# Side-chain replacements in a minibinder against a bacterial endonuclease

The target was a DNA/RNA non-specific endonuclease from Gammaproteobacteria, possibly one domain of it.

Target sequence: MLLFSILFTGPPVNTGTHANPNIQPPGFITGAGSNRARGHLLGRQLGGSDDDVRNLVTIQQRPANTPVMSGIEGRIRKALEQGEIIDLNITPIYHGPSRIPAGITIKAEGSGGFFEHVTVLNPPGM

Starting binder: MSEILKLALEISKEENLDKLTDLIERISENIDYSDFDVSDIDFPYREVIYDDDDDGITYRIYRLRDYNILIVAYVYSEGDKKYLSIAIIRYR

Predicted complex (target, then binder):
């Protein structure tokens, strides 16, 4: 299980253009109508890798990946662009032998008052 | 108070990862999408703020004012299929 604990002192450089379609995180199922996404633990907007399988998890494309996770990531990015220093912690939560996270906890605390502490649930049967 | 709201509150307070995993499993096993219209206000001093349809996603917001917690249930509908996510938001 990969945990992220990162202190940002400024906005990270954009890391990529597109998720690598040849990388399948554990539990990913391809196909139209599957509603599964290669979700980032550390978002692309925050410098997260598109190519590191340890940074990619299977989550529902909608609503969990977009707009729920992407919205949190965007708000963090905006706070960084406004000059805040941000302490970010991301914890995927697994149940039993599953390699698809049941939830993801994101905690971001900024030097200028920015605060996000959110657990996003990714229910079974995605 | 619905079981989902009670579990969400416990999740928001839990720091032990093993216990958090158990709580998430319980909420996931107990979700009934037909029961997710939660203008239900069974806590004293709680407030259902609103529901709103945004980009094909319906959501309901529960404000647990005494605990500084928002619980947001998002439902994405695509034809006859529905997909649920729950965000448990602690605020200051």
């Amino acid at each position: 299980m990969l945990l992220f604990s990162i202190l940002f002192t400024g906005p990270p450089v954009n890391t990529g253009t597109h998720a690598n379609p040849n990388i399948q995180p554990p539990g990913f199922i391809t196909g139209a109508g599957s509603n599964r996404a290669r979700g980032h633990l550390l978002g692309r907007q925050l410098g997260g890798s598109d190519d590191d399988v340890r940074n990619l998890v299977t989550i529902q494309q909608r609503p969990a990946n977009t707009p729920v996770m992407s919205g949190i990531e965007g708000r963090i990015r905006k706070a960084l662009e406004q000059g805040e220093i941000i302490d970010l912690n991301i914890t995927p939560i697994y149940h039993g032998p599953s390699r698809i996270p049941a939830g993801i906890t994101i905690k971001a605390e900024g030097s200028g008052g920015f605060f996000e502490h959110v657990t996003v649930l990714n229910p079974p049967g995605m | 108070m619905s079981e989902i709201l009670k579990l969400a509150l416990e999740i928001s307070k839990e720091e032990n990862l093993d216990k958090l995993t158990d709580l998430i499993e319980r909420i996931s096993e107990n979700i009934d999408y037909s029961d997710f219209d939660v203008s239900d206000i069974d806590f004293p001093y709680r407030e259902v703020i609103y529901d709103d349809d945004d980009d094909g996603i319906t959501y309901r917001i529960y404000r647990l004012r005494d605990y500084n917690i928002l619980i947001v249930a998002y439902v994405y509908s695509e034809g006859d299929k529905k997909y649920l996510s729950i965000a448990i938001i602690r605020y200051r």

Every structure and effect reported here was computed, not measured.

## Ile11Leu

Ile11, in the binder's first helix, made no stable contact with the target. Bearing Ile11Leu, the binder was predicted to bind about as strongly as before. Leucine made no lasting contact either, so the starting design remained the reference, the best design so far.

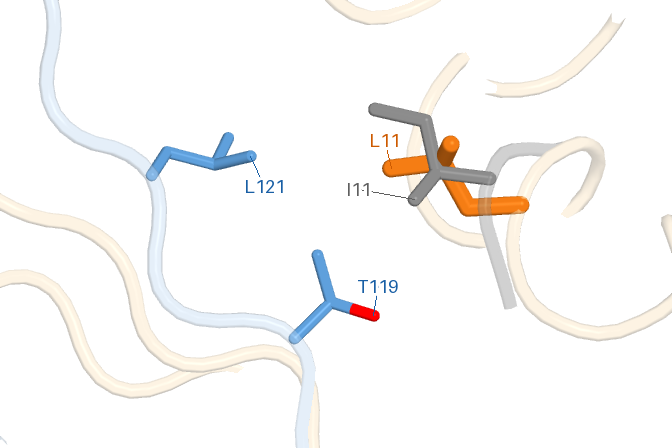
Ile11Leu near target Thr119 and Leu121, with the old side chain gray, the new one orange and target residues blue. In every panel, a dashed line is a polar contact in that particular model; a bond that most other predictions lack is treated as absent in the text.

## Tyr76Arg

Tyr76, on the binder's third strand, lay against target Arg62 and Pro63. With Tyr76Arg, the reference was predicted to be the far better binder. The mutant could not be placed reliably on the target. It had probably lost a useful ring against the proline while bringing positive charge up to Arg62.

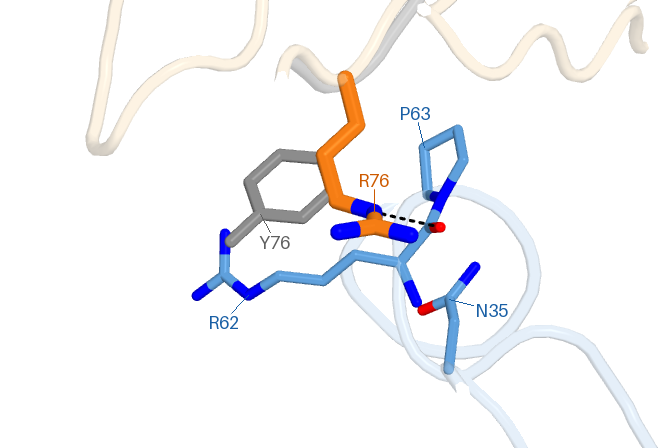
Tyr76Arg with target Asn35, Arg62 and Pro63.

## Ile11Phe/Thr21Phe/Arg92Leu

Alongside Ile11, this mutant replaced Thr21 in the second helix, which touched target Tyr94 and His95 and hydrogen-bonded to the Tyr94 backbone. It also replaced the terminal Arg92, which formed a salt bridge with target Glu109 and rested on Phe115. The computed verdict was a loss.

The binder shifted: Phe11 reached target Thr119, Phe21 touched His95, and Leu92 paired with the His117 backbone. The salt bridge and the hydrogen bonds to Tyr94 and His95 were gone, perhaps outweighing the new packing.

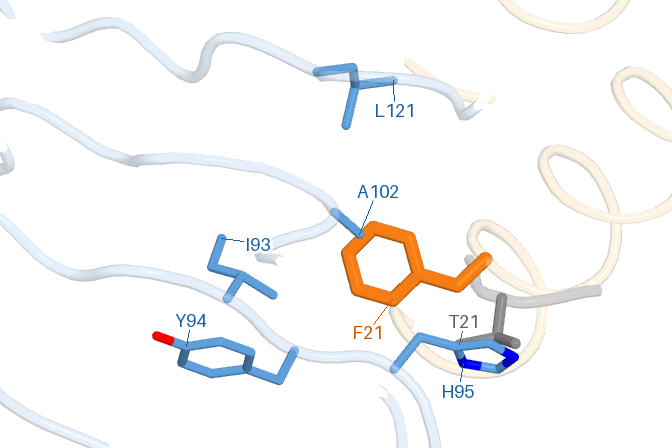
Thr21Phe with target Ile93, Tyr94 and His95, the old binder laid onto the new pose.

## Glu25Gln/Tyr83Met/Arg90Tyr

Binder Glu25 hydrogen-bonded to target His95. On the fourth strand, Tyr83 touched target Asn35 and Arg90 paired with the His117 backbone. With these three replacements, predicted binding was poorer.

Gln25 touched His95 without the hydrogen bond, Met83 met target Met126, and Tyr90 paired with Thr119. That change of backbone partner suggested the strand had slipped along the target, though no single replacement could be blamed.

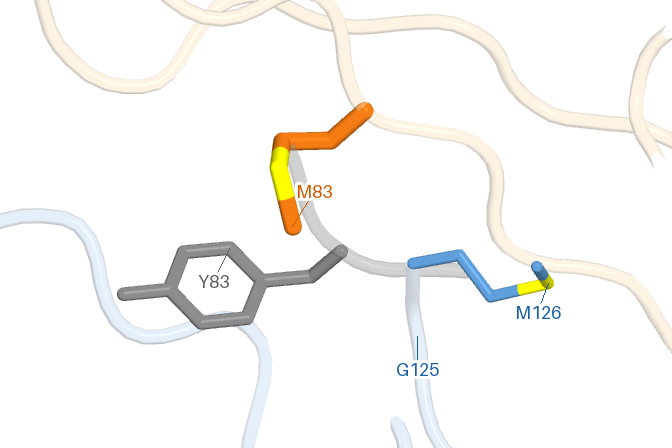
Tyr83Met with target Gly125 and Met126, the old binder laid onto the new pose.

## Glu25Asn/Ser85Gln

Here the replacement of Glu25, the partner of target His95, came with one at Ser85. This fourth-strand serine sat against target Pro63 and Ala64 and hydrogen-bonded to the Leu121 backbone. Afterwards, the binder was expected to bind far more loosely, and no credible complex emerged. Glutamine may have been too long for the serine's niche, and asparagine too short to reach His95.

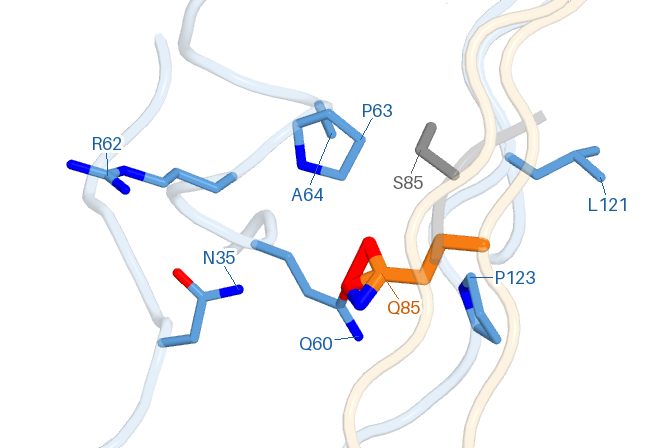
Ser85Gln with target Pro63, Ala64 and Leu121.

## Asp22Lys/Ile24Gln/Ser85Ile

In the binder's second helix, Asp22 had no persistent partner, while Ile24 nestled against target Ile93, Ala102 and Leu121. Ser85 bridged the target's Pro63 region and Leu121 backbone. Bearing all three replacements, the binder had far weaker predicted binding and no dependable position. A polar amide on a hydrophobic patch and a bulky group in place of the hydroxyl were both plausible causes.

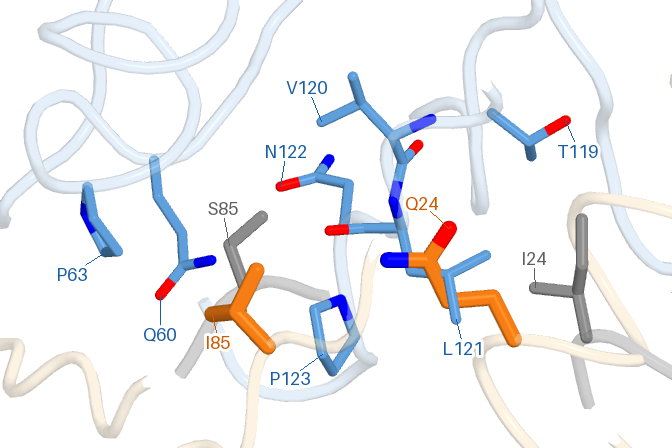
Ser85Ile and Ile24Gln with target Pro63, Val120 and Leu121, the mutant laid onto the reference pose.

## Ile24Glu

This mutant changed only Ile24, the binder's contact with target Ile93, Ala102 and Leu121. The reference was predicted to outperform it by a wide margin, and its placement was uncertain. Burying a carboxylate among nonpolar side chains is costly, so this patch probably needed a hydrophobic partner, consistent with the glutamine mutant.

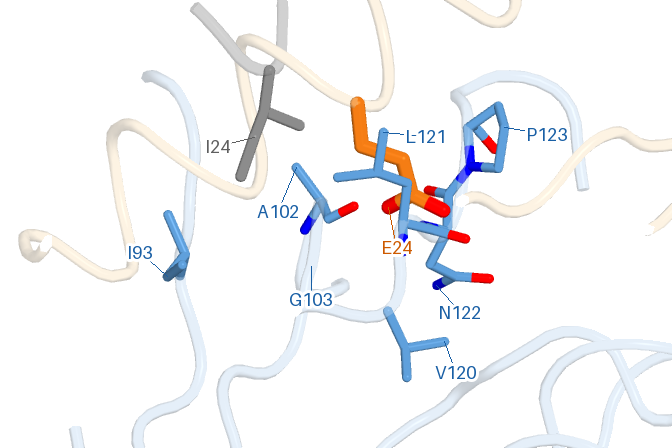
Ile24Glu with target Ile93, Ala102 and Leu121, the mutant laid onto the reference pose.

## Ser85Val/Ile88Leu

Both residues lay on the binder's fourth strand: Ser85 bonded to the target's Leu121 backbone, and Ile88 touched Leu121 while pairing with Thr119. The computed verdict was a large loss, with no trustworthy complex. Valine lacks serine's hydroxyl and adds bulk, which made it the likelier cause, but leucine's part could not be separated.

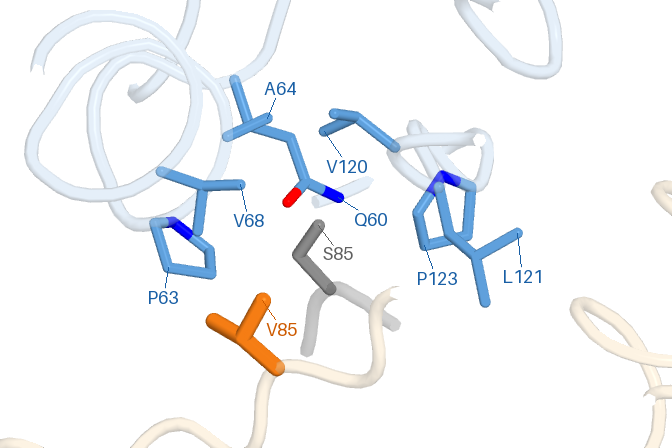
Ser85Val with target Pro63, Ala64 and Leu121.

## Ser28Val/Arg90Leu

Ser28, in the binder's second helix, only grazed target Pro123 and Pro124, and Arg90 lay along His117. With these replacements, binding was expected to be poorer.

Val28 found target Ala102 and Leu90 kept the His117 pairing, but the binder moved. Its Thr21 lost the bond to Tyr94 and its Ile24 left Leu121, so the new contact seemed to come at the expense of the helix's seating.

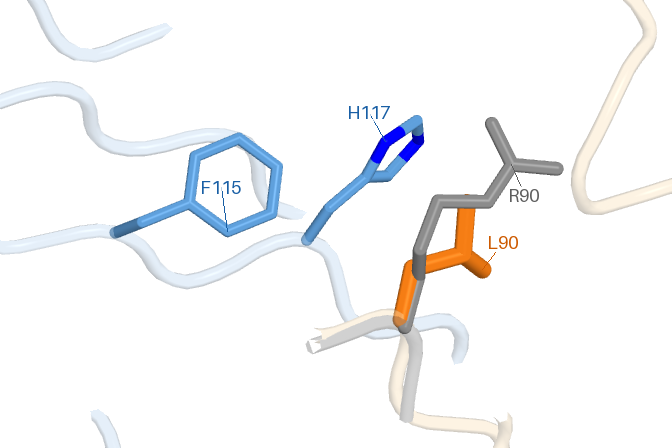
Arg90Leu with target Phe115 and His117.

## Tyr74Phe/Tyr76Phe

These third-strand tyrosines covered target Pro63, with Tyr74 also on Val68 and Tyr76 on Arg62. After both replacements, the binder was predicted to bind much as before, and the reference stood.

The phenylalanines kept those contacts and Phe74 added target Pro67, although the binder's Arg92 lost its salt bridge. The rings apparently mattered more than their hydroxyls.

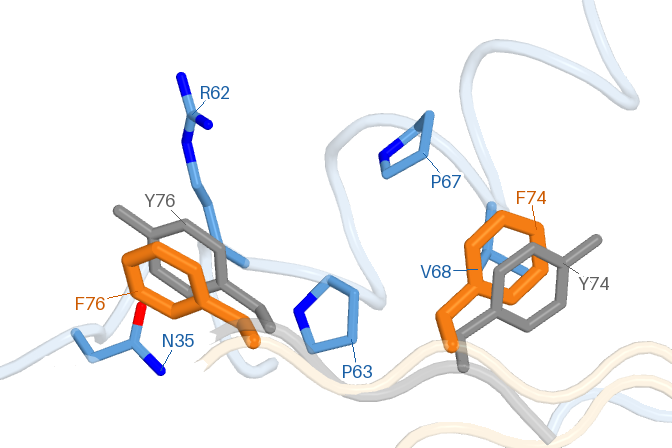
Tyr74Phe and Tyr76Phe with target Arg62, Pro63, Pro67 and Val68.

## Lys81Val/Ile86Phe/Arg92Met

Binder Lys81 brushed target Gly33, Ile86 met Leu121 through both backbone and side chain, and Arg92 paired with Glu109. Bearing these replacements, the binder was predicted to bind far less strongly and had no convincing placement. Phenylalanine may have crowded Leu121, and methionine could not form the salt bridge, but neither was tested alone.

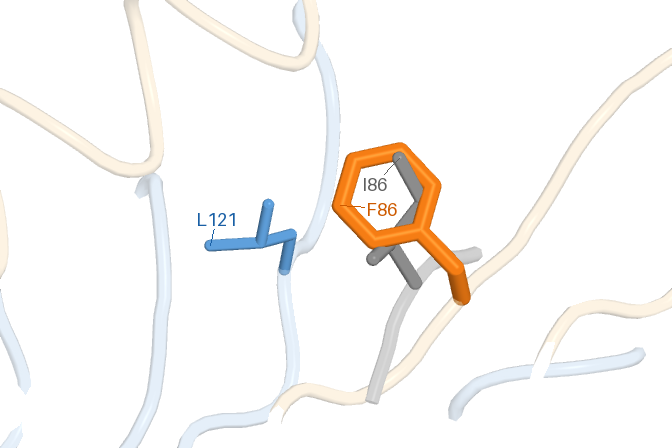
Ile86Phe with target Leu121, the mutant laid onto the reference pose.

## Tyr76Trp/Ile88Asp

Binder Tyr76 rested on target Arg62 and Pro63, while Ile88 paired with Thr119 and leaned on Leu121. The reference was again the far better binder in the prediction, and the mutant's position was unresolved. Aspartate suits neither a strand nor a leucine neighbor, and tryptophan may have been too large.

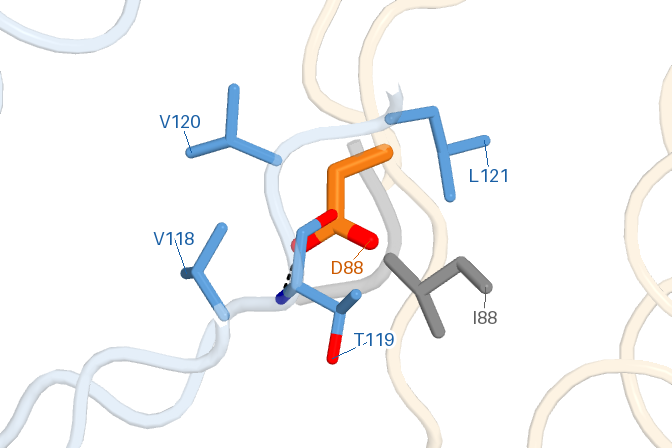
Ile88Asp with target Val118, Thr119, Val120 and Leu121.

## Ile86Leu/Ile89Glu

On the binder's fourth strand, Ile86 paired with and touched target Leu121, and Ile89 lay on Val118. The computed verdict was a gain, and this mutant became the reference.

Leu86 preserved the Leu121 contacts, and Glu89 still touched Val118, despite sitting near target Glu116. Elsewhere, binder Glu15 gained a salt bridge with Lys107 and Arg90 a hydrogen bond to His117, while Thr21 lost its bond to Tyr94. A small resettling may have helped, since the contacts of the new residues did not explain the gain.

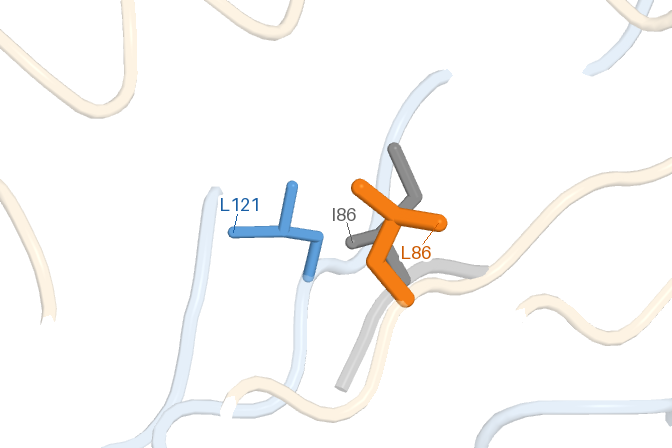
Ile86Leu with target Leu121.

## Tyr76Leu/Ser85Phe

Binder Tyr76 and Ser85 both contacted target Pro63, with the serine also bonded to the Leu121 backbone. With this pair replaced, predicted binding was far poorer and no reliable complex formed. Every larger residue tried at position 85 had now accompanied a large loss, suggesting a cramped site, although each came with other replacements.

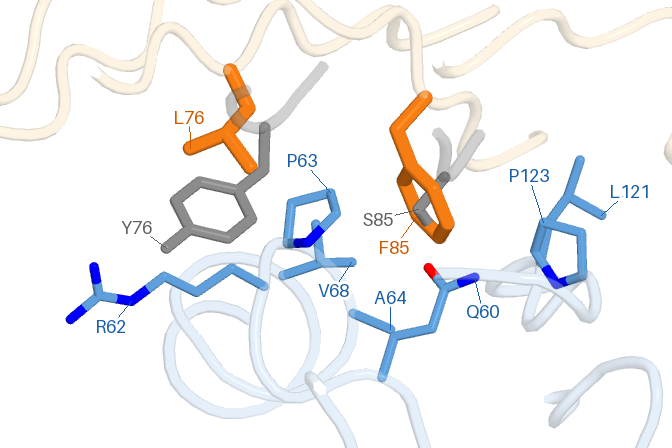
Ser85Phe and Tyr76Leu with target Arg62, Pro63, Ala64 and Leu121.

## Glu15Phe/Tyr74Met

In the reference, the binder's loop residue Glu15 paired with target Lys107, and Tyr74 covered Pro63, Pro67 and Val68. After these replacements, the binder was expected to bind far more loosely.

Phe15 found no stable partner, Met74 missed Pro67, and binder Leu20 and Ile24 came away from target Ile93. Losing the salt bridge and the ring may both have contributed.

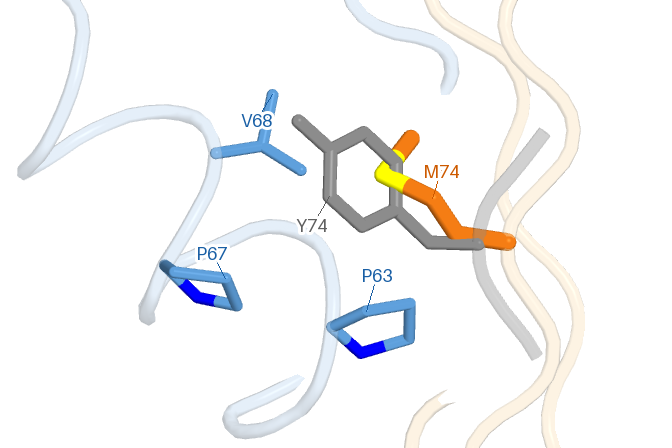
Tyr74Met with target Pro63, Pro67 and Val68.

## Tyr74Leu

This mutant replaced only Tyr74, the binder's ring over target Pro63, Pro67 and Val68. Bearing Tyr74Leu, the binder was predicted to bind less strongly.

Leucine touched the same residues, though binder Leu17 lost target Met1. Taken with the phenylalanine and methionine mutants, this suggested that a flat aromatic face fitted the prolines better than an aliphatic chain.

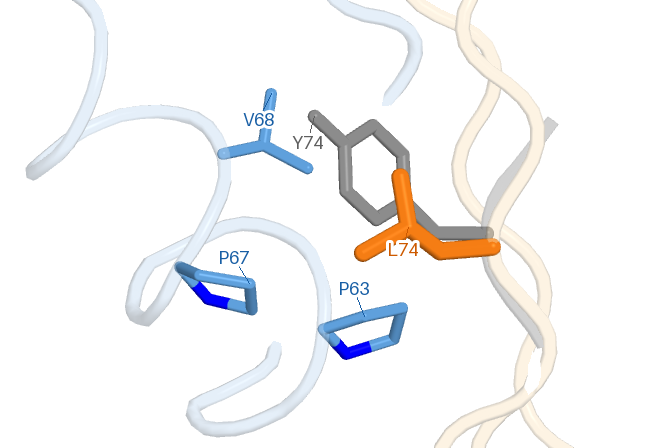
Tyr74Leu with target Pro63, Pro67 and Val68.

## Thr21Gly

By this stage, binder Thr21 simply rested on target Ile93. Thr21Gly was predicted to outperform the reference, and took its place.

Glycine hardly met target Ile93, Tyr94 or His95, but binder Leu17 gained contact with Thr91, and Asp22 took over from Glu25 in hydrogen-bonding to His95. Glycine usually destabilizes helices, yet removing the side chain may have let this one settle better. The earlier loss with phenylalanine here fitted that reading.

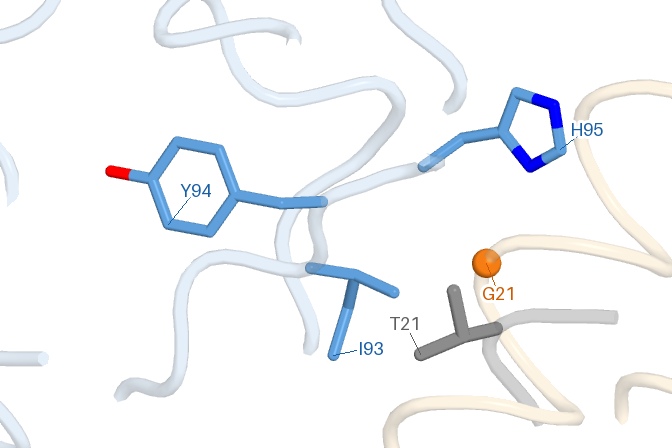
Thr21Gly with target Ile93, Tyr94 and His95.

## Ser28Gln/Leu70Glu/Glu89Arg

Binder Ser28 skimmed target Pro123, Leu70 on the third strand had no lasting contact, and Glu89 lay on Val118 near Glu116. The computed verdict was a gain, making this mutant the reference.

Gln28 reached target Leu121 and Pro124 and hydrogen-bonded to the Asn122 backbone. Arg89 kept Val118 and turned the charge conflict with Glu116 into a salt bridge, albeit near target Arg75. Glu70 made no stable contact. The new polar bonds probably helped, but the credit could not be divided.

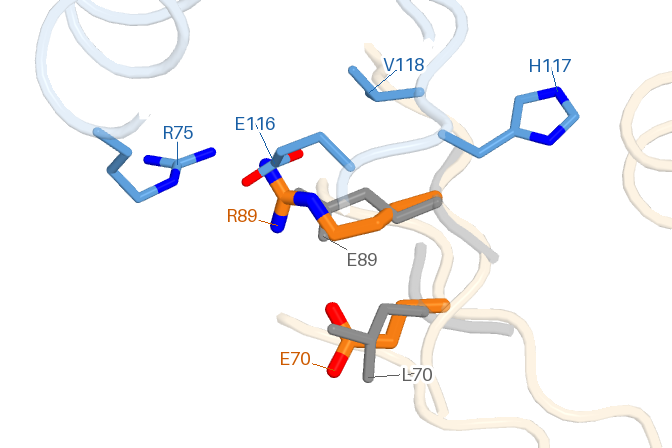
Glu89Arg and Leu70Glu with target Arg75, Glu116 and Val118.

## Leu20Phe/Gln28Arg/Leu86Glu

Binder Leu20 touched target Ile93, Gln28 spanned Leu121, Asn122 and Pro124, and Leu86 paired with Leu121. With these replacements, binding was expected to be far poorer.

Phe20 kept Ile93, while Arg28 left Leu121 and bonded to the target backbone at Ala102 and Asn122. Glu86 retained the strand pairing but put a charge against Leu121, a plausible though unisolated cause. Binder Ile11 also lost target Thr119.

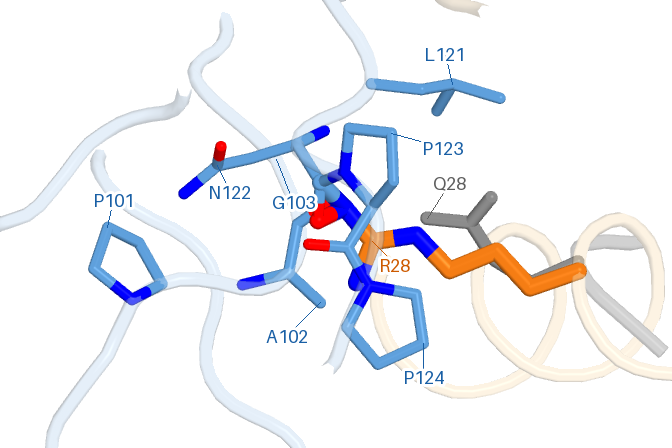
Gln28Arg with target Ala102, Asn122 and Pro123.

## What the predictions favored

The best design came from the Ser28Gln/Leu70Glu/Glu89Arg mutant and differed from the start by Thr21Gly/Ser28Gln/Leu70Glu/Ile86Leu/Ile89Arg. Its interface was modelled with confidence, and its predicted binding was far better than the starting design's.

Final binder: MSEILKLALEISKEENLDKLGDLIERIQENIDYSDFDVSDIDFPYREVIYDDDDDGITYRIYRLRDYNIEIVAYVYSEGDKKYLSLAIRRYR

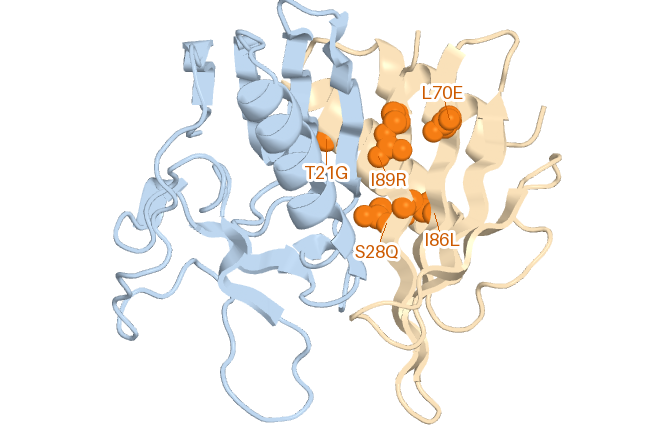
The final complex, with the target pale blue, the binder pale orange and side chains that differ from the start as orange spheres.

The predictions favored a binder strand whose positions 86, 88 and 90 paired with the backbone of target Leu121, Thr119 and His117. They favored aliphatic side chains at 24 and 86 against the hydrophobic patch around Leu121, tyrosine or phenylalanine at 74 and 76 over Pro63, and a small serine at 85. Glycine suited position 21, beside target Ile93 to His95. At the margins, the best design offered Gln28 to the target's Asn122 backbone, Arg89 to Glu116 and Arg92 to Glu109, though none was tested alone.

The clearest things to avoid were a negative charge at binder position 24, arginine at 76 and loss of the ring at 74. On evidence from combined replacements only, the predictions also disfavored larger residues at 85, a bulky ring at 21 and acidic side chains at 86 or 88.